A binder for this site has to cover a patch of aromatic and aliphatic side chains while also accommodating the lysines and arginines around its rim. The site belongs to a coenzyme Q-binding protein COQ10 START domain-containing protein from Ascidiaceihabitans, and the binder is a 71-residue helical miniprotein. All structures and mutation effects here come from computational prediction, not measurement.

Target sequence: MPRTVTLTHDYPAPARPVWDIATDIDSYKEAMGKLIVFDGLPSGTISEGQTLDVRVSLFGIMPWQDYSMTVETCDHTAMTFQSDEKGAGIKSWRHHLSVIDTPTGSRLIDSVEIDAGALTFFFAWWAGIVYRARHKPRLRMLARGGWSDSPA

Starting binder, the first baseline: EDELEDLSDEEIGKLLVEEAGDLFAGAEKISDEQIDDYLSDLDDEDIEDKKRFKKIMPFVQKFLEEKKKKK

The predicted pose of the binder on its target:
């Protein structure tokens, strides 16, 4: 049975800058750090209907695997997107991301439905690690753009 | 489900090799220092996930080696 994992992360920046770094492909790669390394990603901002056929490697040292990502919907005004991904042991990875303004900044919401067969439990656990690991890199990117909790 | 709570690290490692061994071929190349570096952006609440990931990988390595010897 597929599993759904939902995570939220707060940022000191308005929603728009957070959305911009979440949808810029180079910034996406920076947020992944060394956790998952990609080969074949273009530059630019994701758009609805885009398909990305790439290769991925855990830590950049495990065997490279084919990986396909399709941006099913992407609304840059509403700051929401939905992707469908597969490969590297995953049958289906349906990811919804949204960013909303809050009184103190913004909130990014990740929701993912995962089917990896017998390994669904493992990849659901892994998803939690992956999405939580993006928070600090994104905080650093926002700080470089002038959005920081620390005024000093 | 809480299969992570119901399965031992060894049982998870065995299942990973059985179901996705090709994905993890090369696990012996990853050092504890690299894992610490890659997971350094996780918070304190994630420390148990970091520890468990490190504990599972040696079993993945063990079962990959066993699978190779049976060839």

We begin with E1S, at the binder's N-terminus, where the glutamate has no stable contact with the target. The variant's predicted affinity rises above the baseline. Serine makes no stable contact either, so the contacts do not explain the gain. E1S is carried forward.

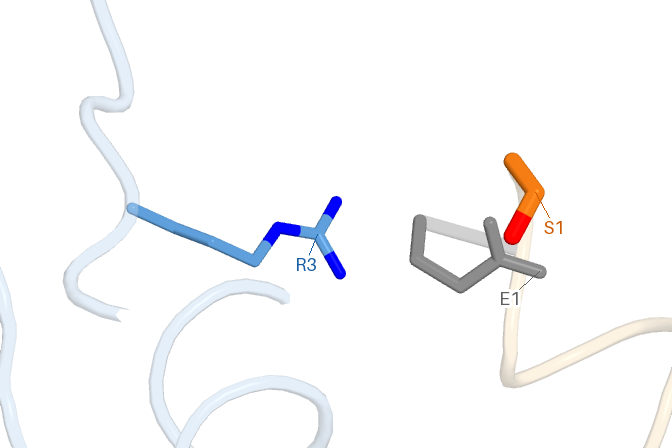
E1S is shown with target R3, with the old side chain gray, the new one orange and the target blue. In every panel, a dashed line is a polar contact in that particular model; the discussion ignores those that don't recur across predictions.

L4D and L15E change two binder leucines: L4 lies against target F121 and W125, and L15, in helix 1, against target L119 and F121. With both mutations, the binder is expected to bind far less tightly. D4 trades its aromatic partners for a salt bridge to target R3, E15 keeps only L119, and binder E3 and L7 also leave F121. A salt bridge is probably poor compensation for uncovering those rings, and the baseline stands.

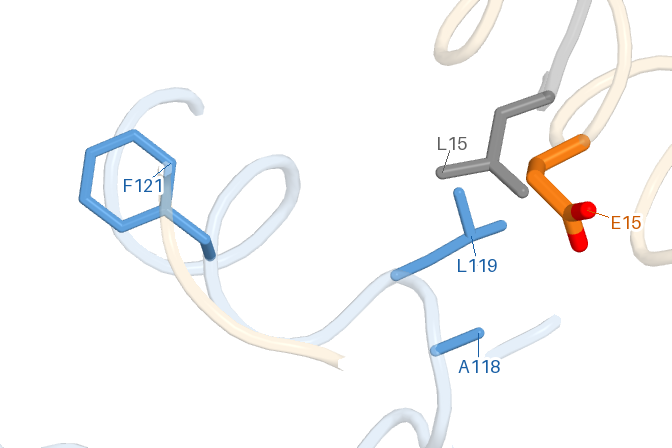
L15E is shown with target A118, L119 and F121.

The next variant combines L7V, L23V and L39R. Binder L7, in the N-terminal loop, touches target F121; L23, in helix 2, touches target Q65 and A88; and L39, in helix 3, touches target L35. The baseline is predicted to remain much the better binder. V23 keeps its partners, but V7 and R39 lose theirs, and binder D37 loses its salt bridge to target K34. Valine may be too short at position 7, and arginine too polar opposite a leucine.

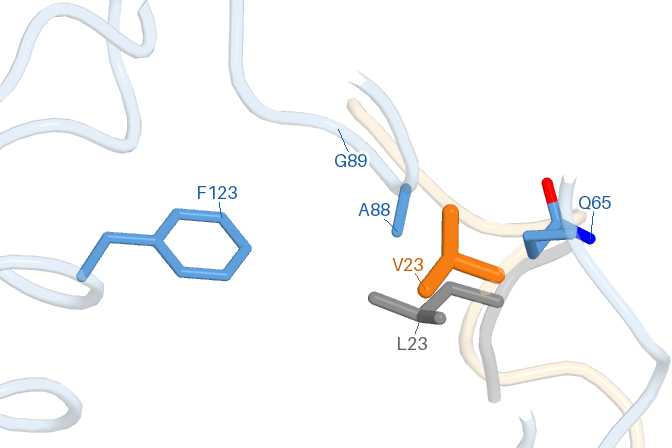
L23V is shown with target Q65, A88, G89 and F123.

Now L23V, facing target Q65 and A88, is paired with I30L, in a loop resting on target I61 and M62. For this pair, the prediction is tighter binding. V23 holds the same partners, L30 exchanges I61 for target F59, and binder K29 picks up I61. Leucine's shape may fit this hydrophobic loop better, though neither mutation is tested alone. Both enter the baseline.

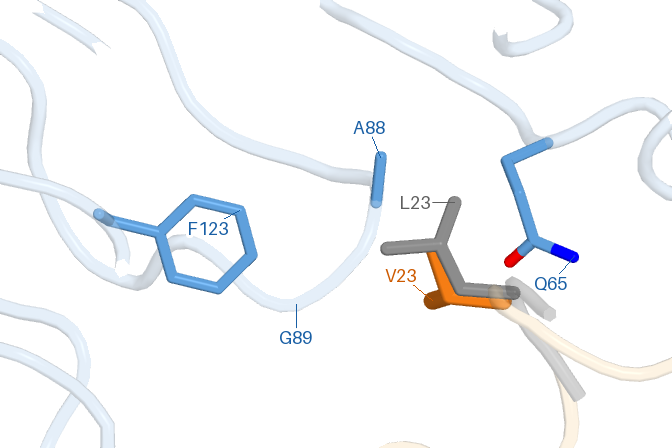
L23V is drawn alongside target Q65, A88, G89 and F123.

I12H replaces a helix 1 isoleucine that sits against target F121. The variant's computed affinity sinks far below the baseline. Histidine still reaches F121, but binder E3 and L7 come away from it, and E3 loses its salt bridge to target R3. The more polar ring seems to unsettle the neighbouring N-terminal loop, and isoleucine stays.

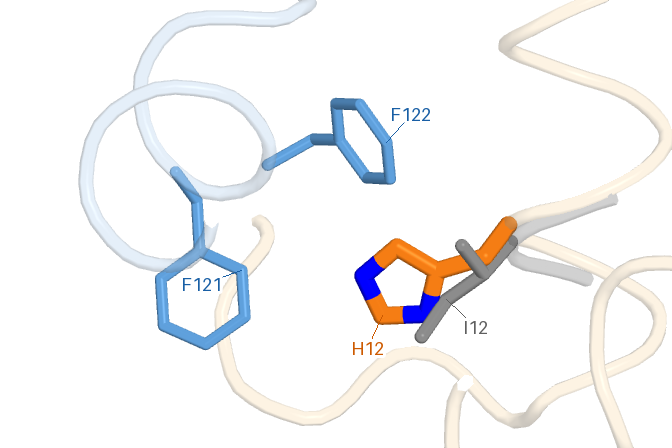
I12H is shown with target F121 and F122.

Q34S shortens a helix 3 residue of the binder that only grazes target I61. With serine, the binder is expected to bind about as tightly. S34 has no lasting contact, which suggests that the glutamine contributes little. The baseline is unchanged.

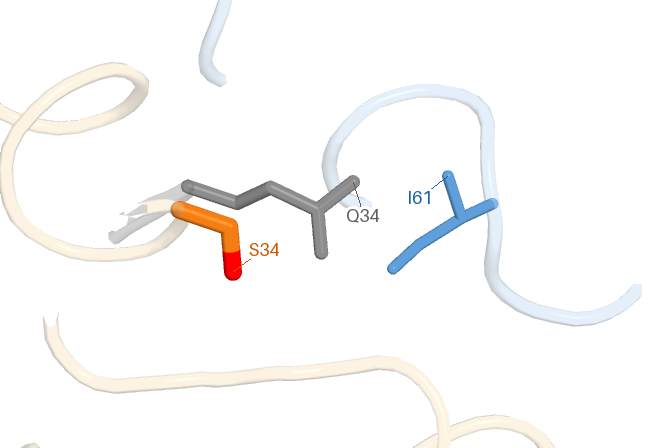
Binder Q34S is shown with target I61.

L4I alters the leucine on target F121 and W125, and comes with K51E, at a helix 4 position without a target partner. This variant is predicted to roughly match the baseline, and it is not kept. I4 touches both rings, E51 remains free of the target, and binder I12 gains target F122. Either hydrophobic isomer appears to serve at position 4.

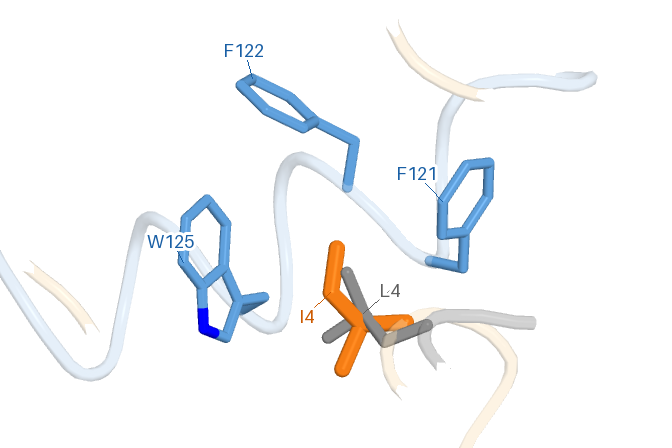
L4I is shown with target F121, F122 and W125.

L4I returns with L7Y and I12V. All three old residues touch target F121, and L4 also touches target W125. Here the model points to tighter binding. I4 keeps both rings, Y7 lies on F121, V12 reaches both F121 and target F122, and binder D2 gains a backbone hydrogen bond to target R3. A larger aromatic at 7 with a smaller aliphatic at 12 may fit around the phenylalanines better, although the credit cannot be divided. All three join the baseline.

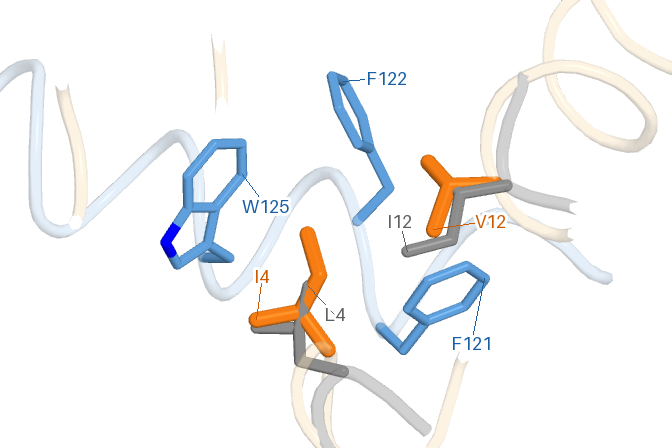
L4I and I12V are shown with target F121, F122 and W125.

A25E, D49S and R52L come together. Binder A25 touches target P63. In helix 4, R52 lies against target W125, while D49 hydrogen-bonds to that tryptophan, touches target I129 and forms a salt bridge with target R132. The variant's predicted affinity falls below the baseline, so it is set aside. All three positions keep their packing, but S49 makes neither the hydrogen bond nor the salt bridge. That loss is a plausible cause, though the other mutations may contribute.

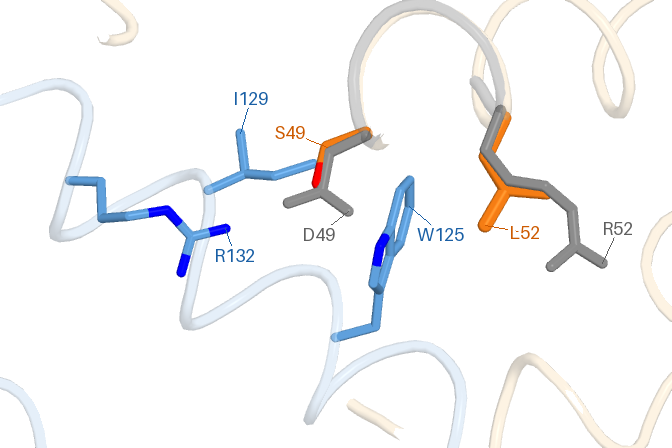
D49S and R52L are shown with target W125, I129 and R132.

D9A and D37Y replace two binder aspartates, the first without a steady partner and the second salt-bridged to target K34. With these, binding is expected to be about as tight, and the baseline stays. Y37 rests against the lysine, and binder S40 gains a hydrogen bond to it, perhaps making up for the lost charge pair.

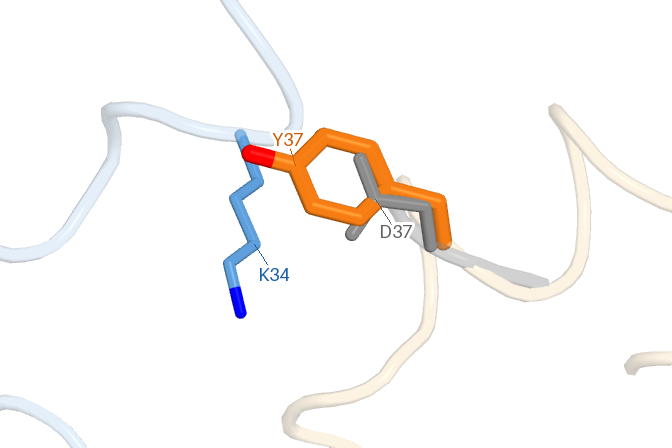
D37Y is shown with target K34.

I4T changes the isoleucine on target F121 and W125. The baseline is predicted to be the better binder and is retained. Threonine still touches both rings, but binder D2 loses its backbone hydrogen bond to target R3. Since both side chains are beta-branched, the cost probably comes from offering the rings a hydroxyl and less hydrocarbon.

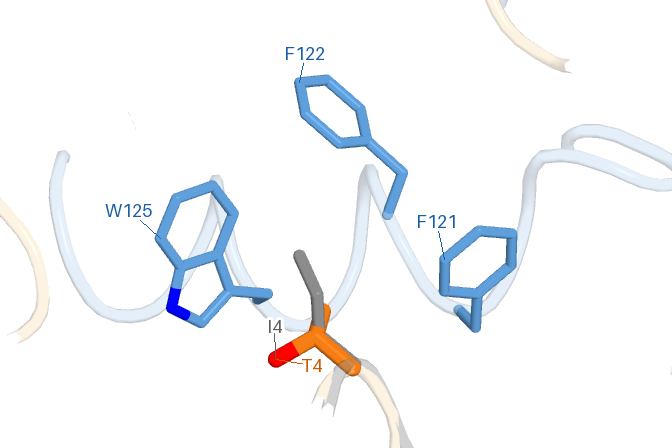
I4T is shown with target F121, F122 and W125.

S1D, at the free N-terminus, is combined with V12P, where valine touches target F121 and F122. For this variant, the prediction is far looser binding. Neither new residue holds a target contact, binder I4 leaves F121, and binder D2 and E3 both release target R3. Proline lacks a backbone NH and probably distorts helix 1, displacing the loop before it. Neither mutation is kept.

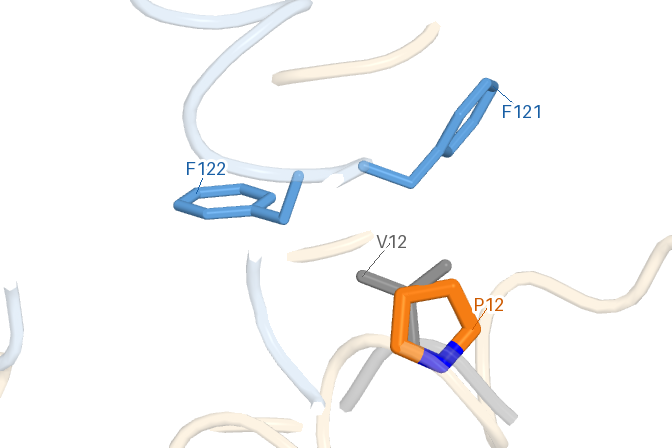
V12P is shown with target F121 and F122.

D37Y again replaces the partner of target K34, now with K70A, at a position near the binder's C-terminus with no stable contact. Computed affinity stays about level with the baseline, which stands. Y37 lies against K34, binder S40 and D41 make polar contacts to it, and A70 remains unengaged. The lysine seems able to change partners at little cost.

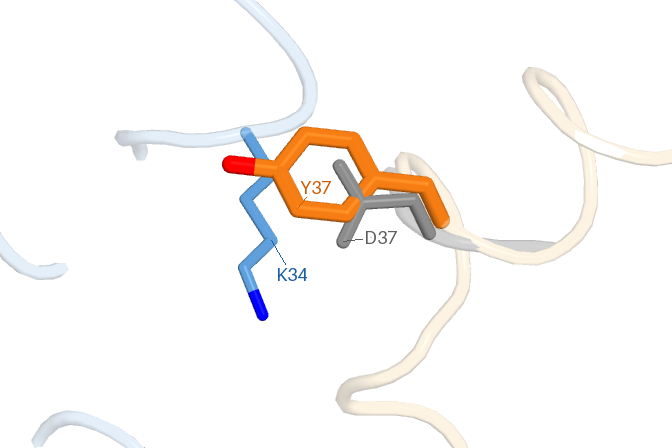
D37Y is drawn beside target K34.

A20L enlarges a binder loop residue that just brushes target L119, and is paired with the noncontacting K70A. The binder is expected to hold on about as tightly, and neither is adopted. L20 reaches target G89, L119 and F123, but binder E19 loses target A118 and binder F24 loses target F122. The new packing may simply displace the old.

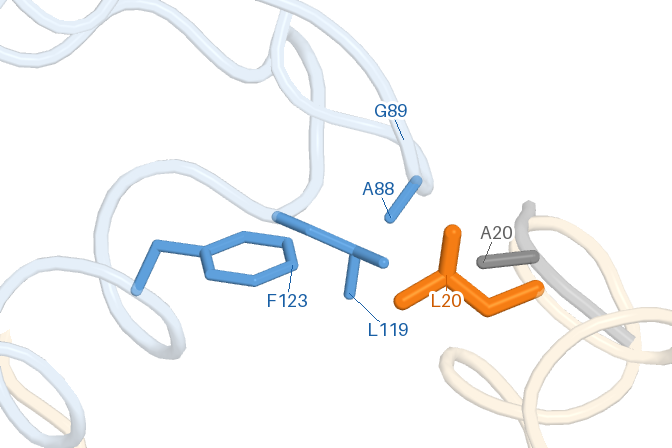
A20L is shown with target A88, G89, L119 and F123.

Q34R and R52Y change the binder glutamine that skims target I61 and the arginine on target W125. The model leaves the baseline as the better binder, so both are dropped. R34 still only skims I61 and Y52 stays on W125, but binder I56 shifts from W125 to target F122. A rigid ring at 52 may disturb the packing around the tryptophan, though its effect is not isolated.

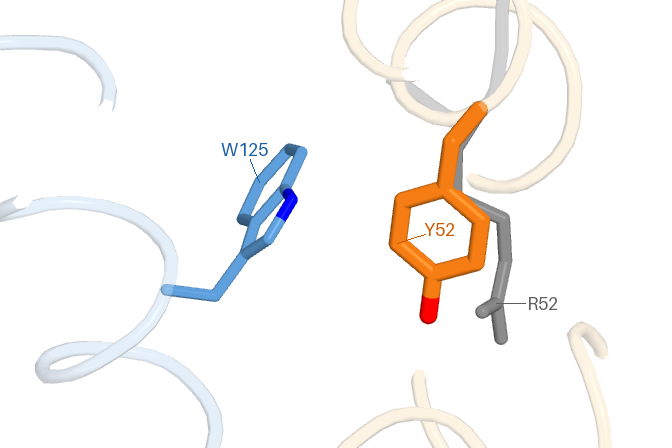
R52Y is shown with target W125.

D2N, D6K and D37Y remove three binder carboxylates. D2 has the backbone hydrogen bond to target R3, D6 has no steady partner, and D37 pairs with target K34. The prediction is binding much like that of the baseline, which is kept. N2 and K6 make no stable contact, while binder Y37, S40 and D41 gather around K34. The hydrogen bond at position 2 therefore looks dispensable.

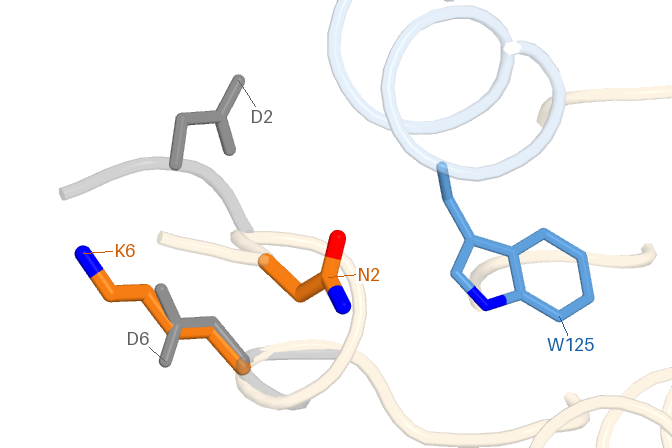
D2N and D6K are shown with target W125, with the old binder superposed on the new pose.

A20L and D37Y, at the positions facing target L119 and K34, are joined by S31T, in a binder loop position with no lasting contact. Predicted affinity remains near the baseline, and nothing is carried forward. T31 stays unengaged, and K34 again takes binder Y37, S40 and D41 as partners. L20 touches target L119 and F123, while binder V12 and F24 lose target F122 and binder E19 loses target A118. Gains and losses apparently cancel.

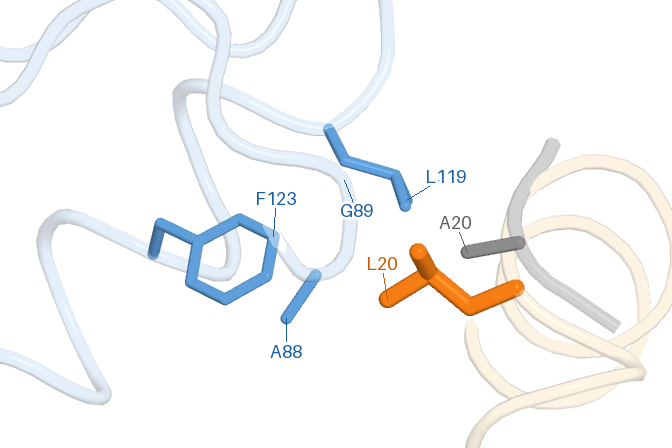
A20L is drawn alongside target A88, G89, L119 and F123.

K29A, D37E and L39M alter the binder residues touching target I61, K34 and L35, respectively. With these mutations, the binder is expected to bind about as tightly, so the baseline holds. A29 scarcely reaches I61, E37 preserves the salt bridge, and M39 adds target F59 and W126 to L35. Methionine's reach may offset the packing lost at 29, or each change may matter little.

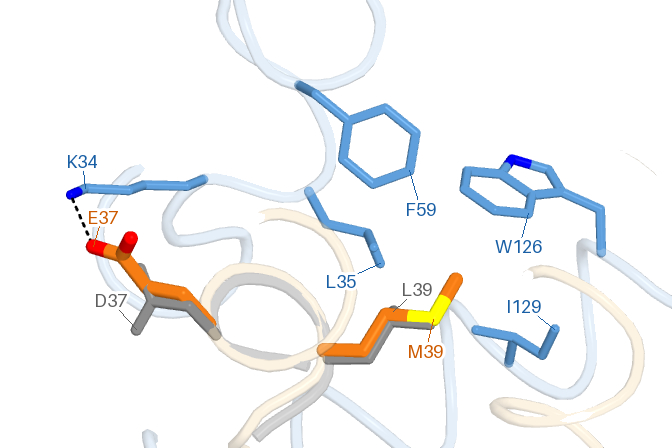
L39M and D37E are shown with target K34, L35, F59, W126 and I129.

The best design overall carries E1S, L4I, L7Y, I12V, L23V and I30L. It is predicted to bind far better than the starting binder, and its interface is modelled with confidence.

Final sequence: SDEIEDYSDEEVGKLLVEEAGDVFAGAEKLSDEQIDDYLSDLDDEDIEDKKRFKKIMPFVQKFLEEKKKKK

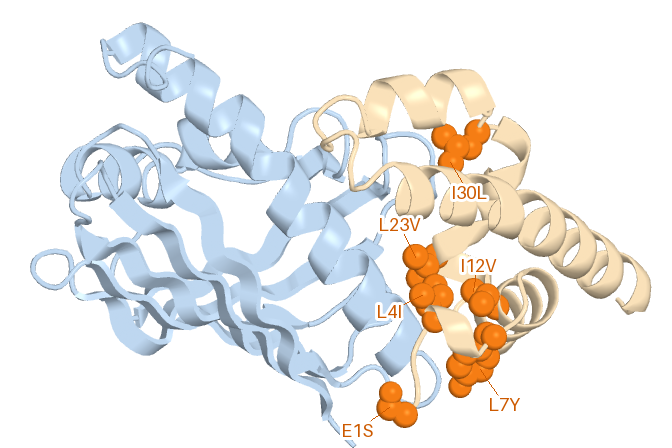
The final complex is shown with the target pale blue, the binder pale orange and the side chains that differ from the start as orange spheres.

Above all, the predictions favor close hydrophobic packing around target F121, F122 and W125. On the binder, that means leucine or isoleucine at 4, a large residue such as tyrosine or leucine at 7, valine or isoleucine at 12, and the leucines retained at 15 and 16. Variants that put charge or a small polar group into this cluster, or histidine or proline at 12, all fare worse. Along the target's F59 to Q65 stretch, the predictions favor binder V23 together with L30, while target L35 is suited by leucine or methionine at binder position 39, and apparently not by arginine.

They also favor leaving helix 4 as it is around target W125, with binder D49 linking that ring to target R132, and binder R52, F53 and I56 packed against it. Binder D41, D43 and D46 meet the basic rim, though no variant tests them. Position 37 accepts aspartate, glutamate or tyrosine, and extra bulk at 20 brings no predicted gain, so new contacts at the edges seem to matter less than the fit around the aromatic rings.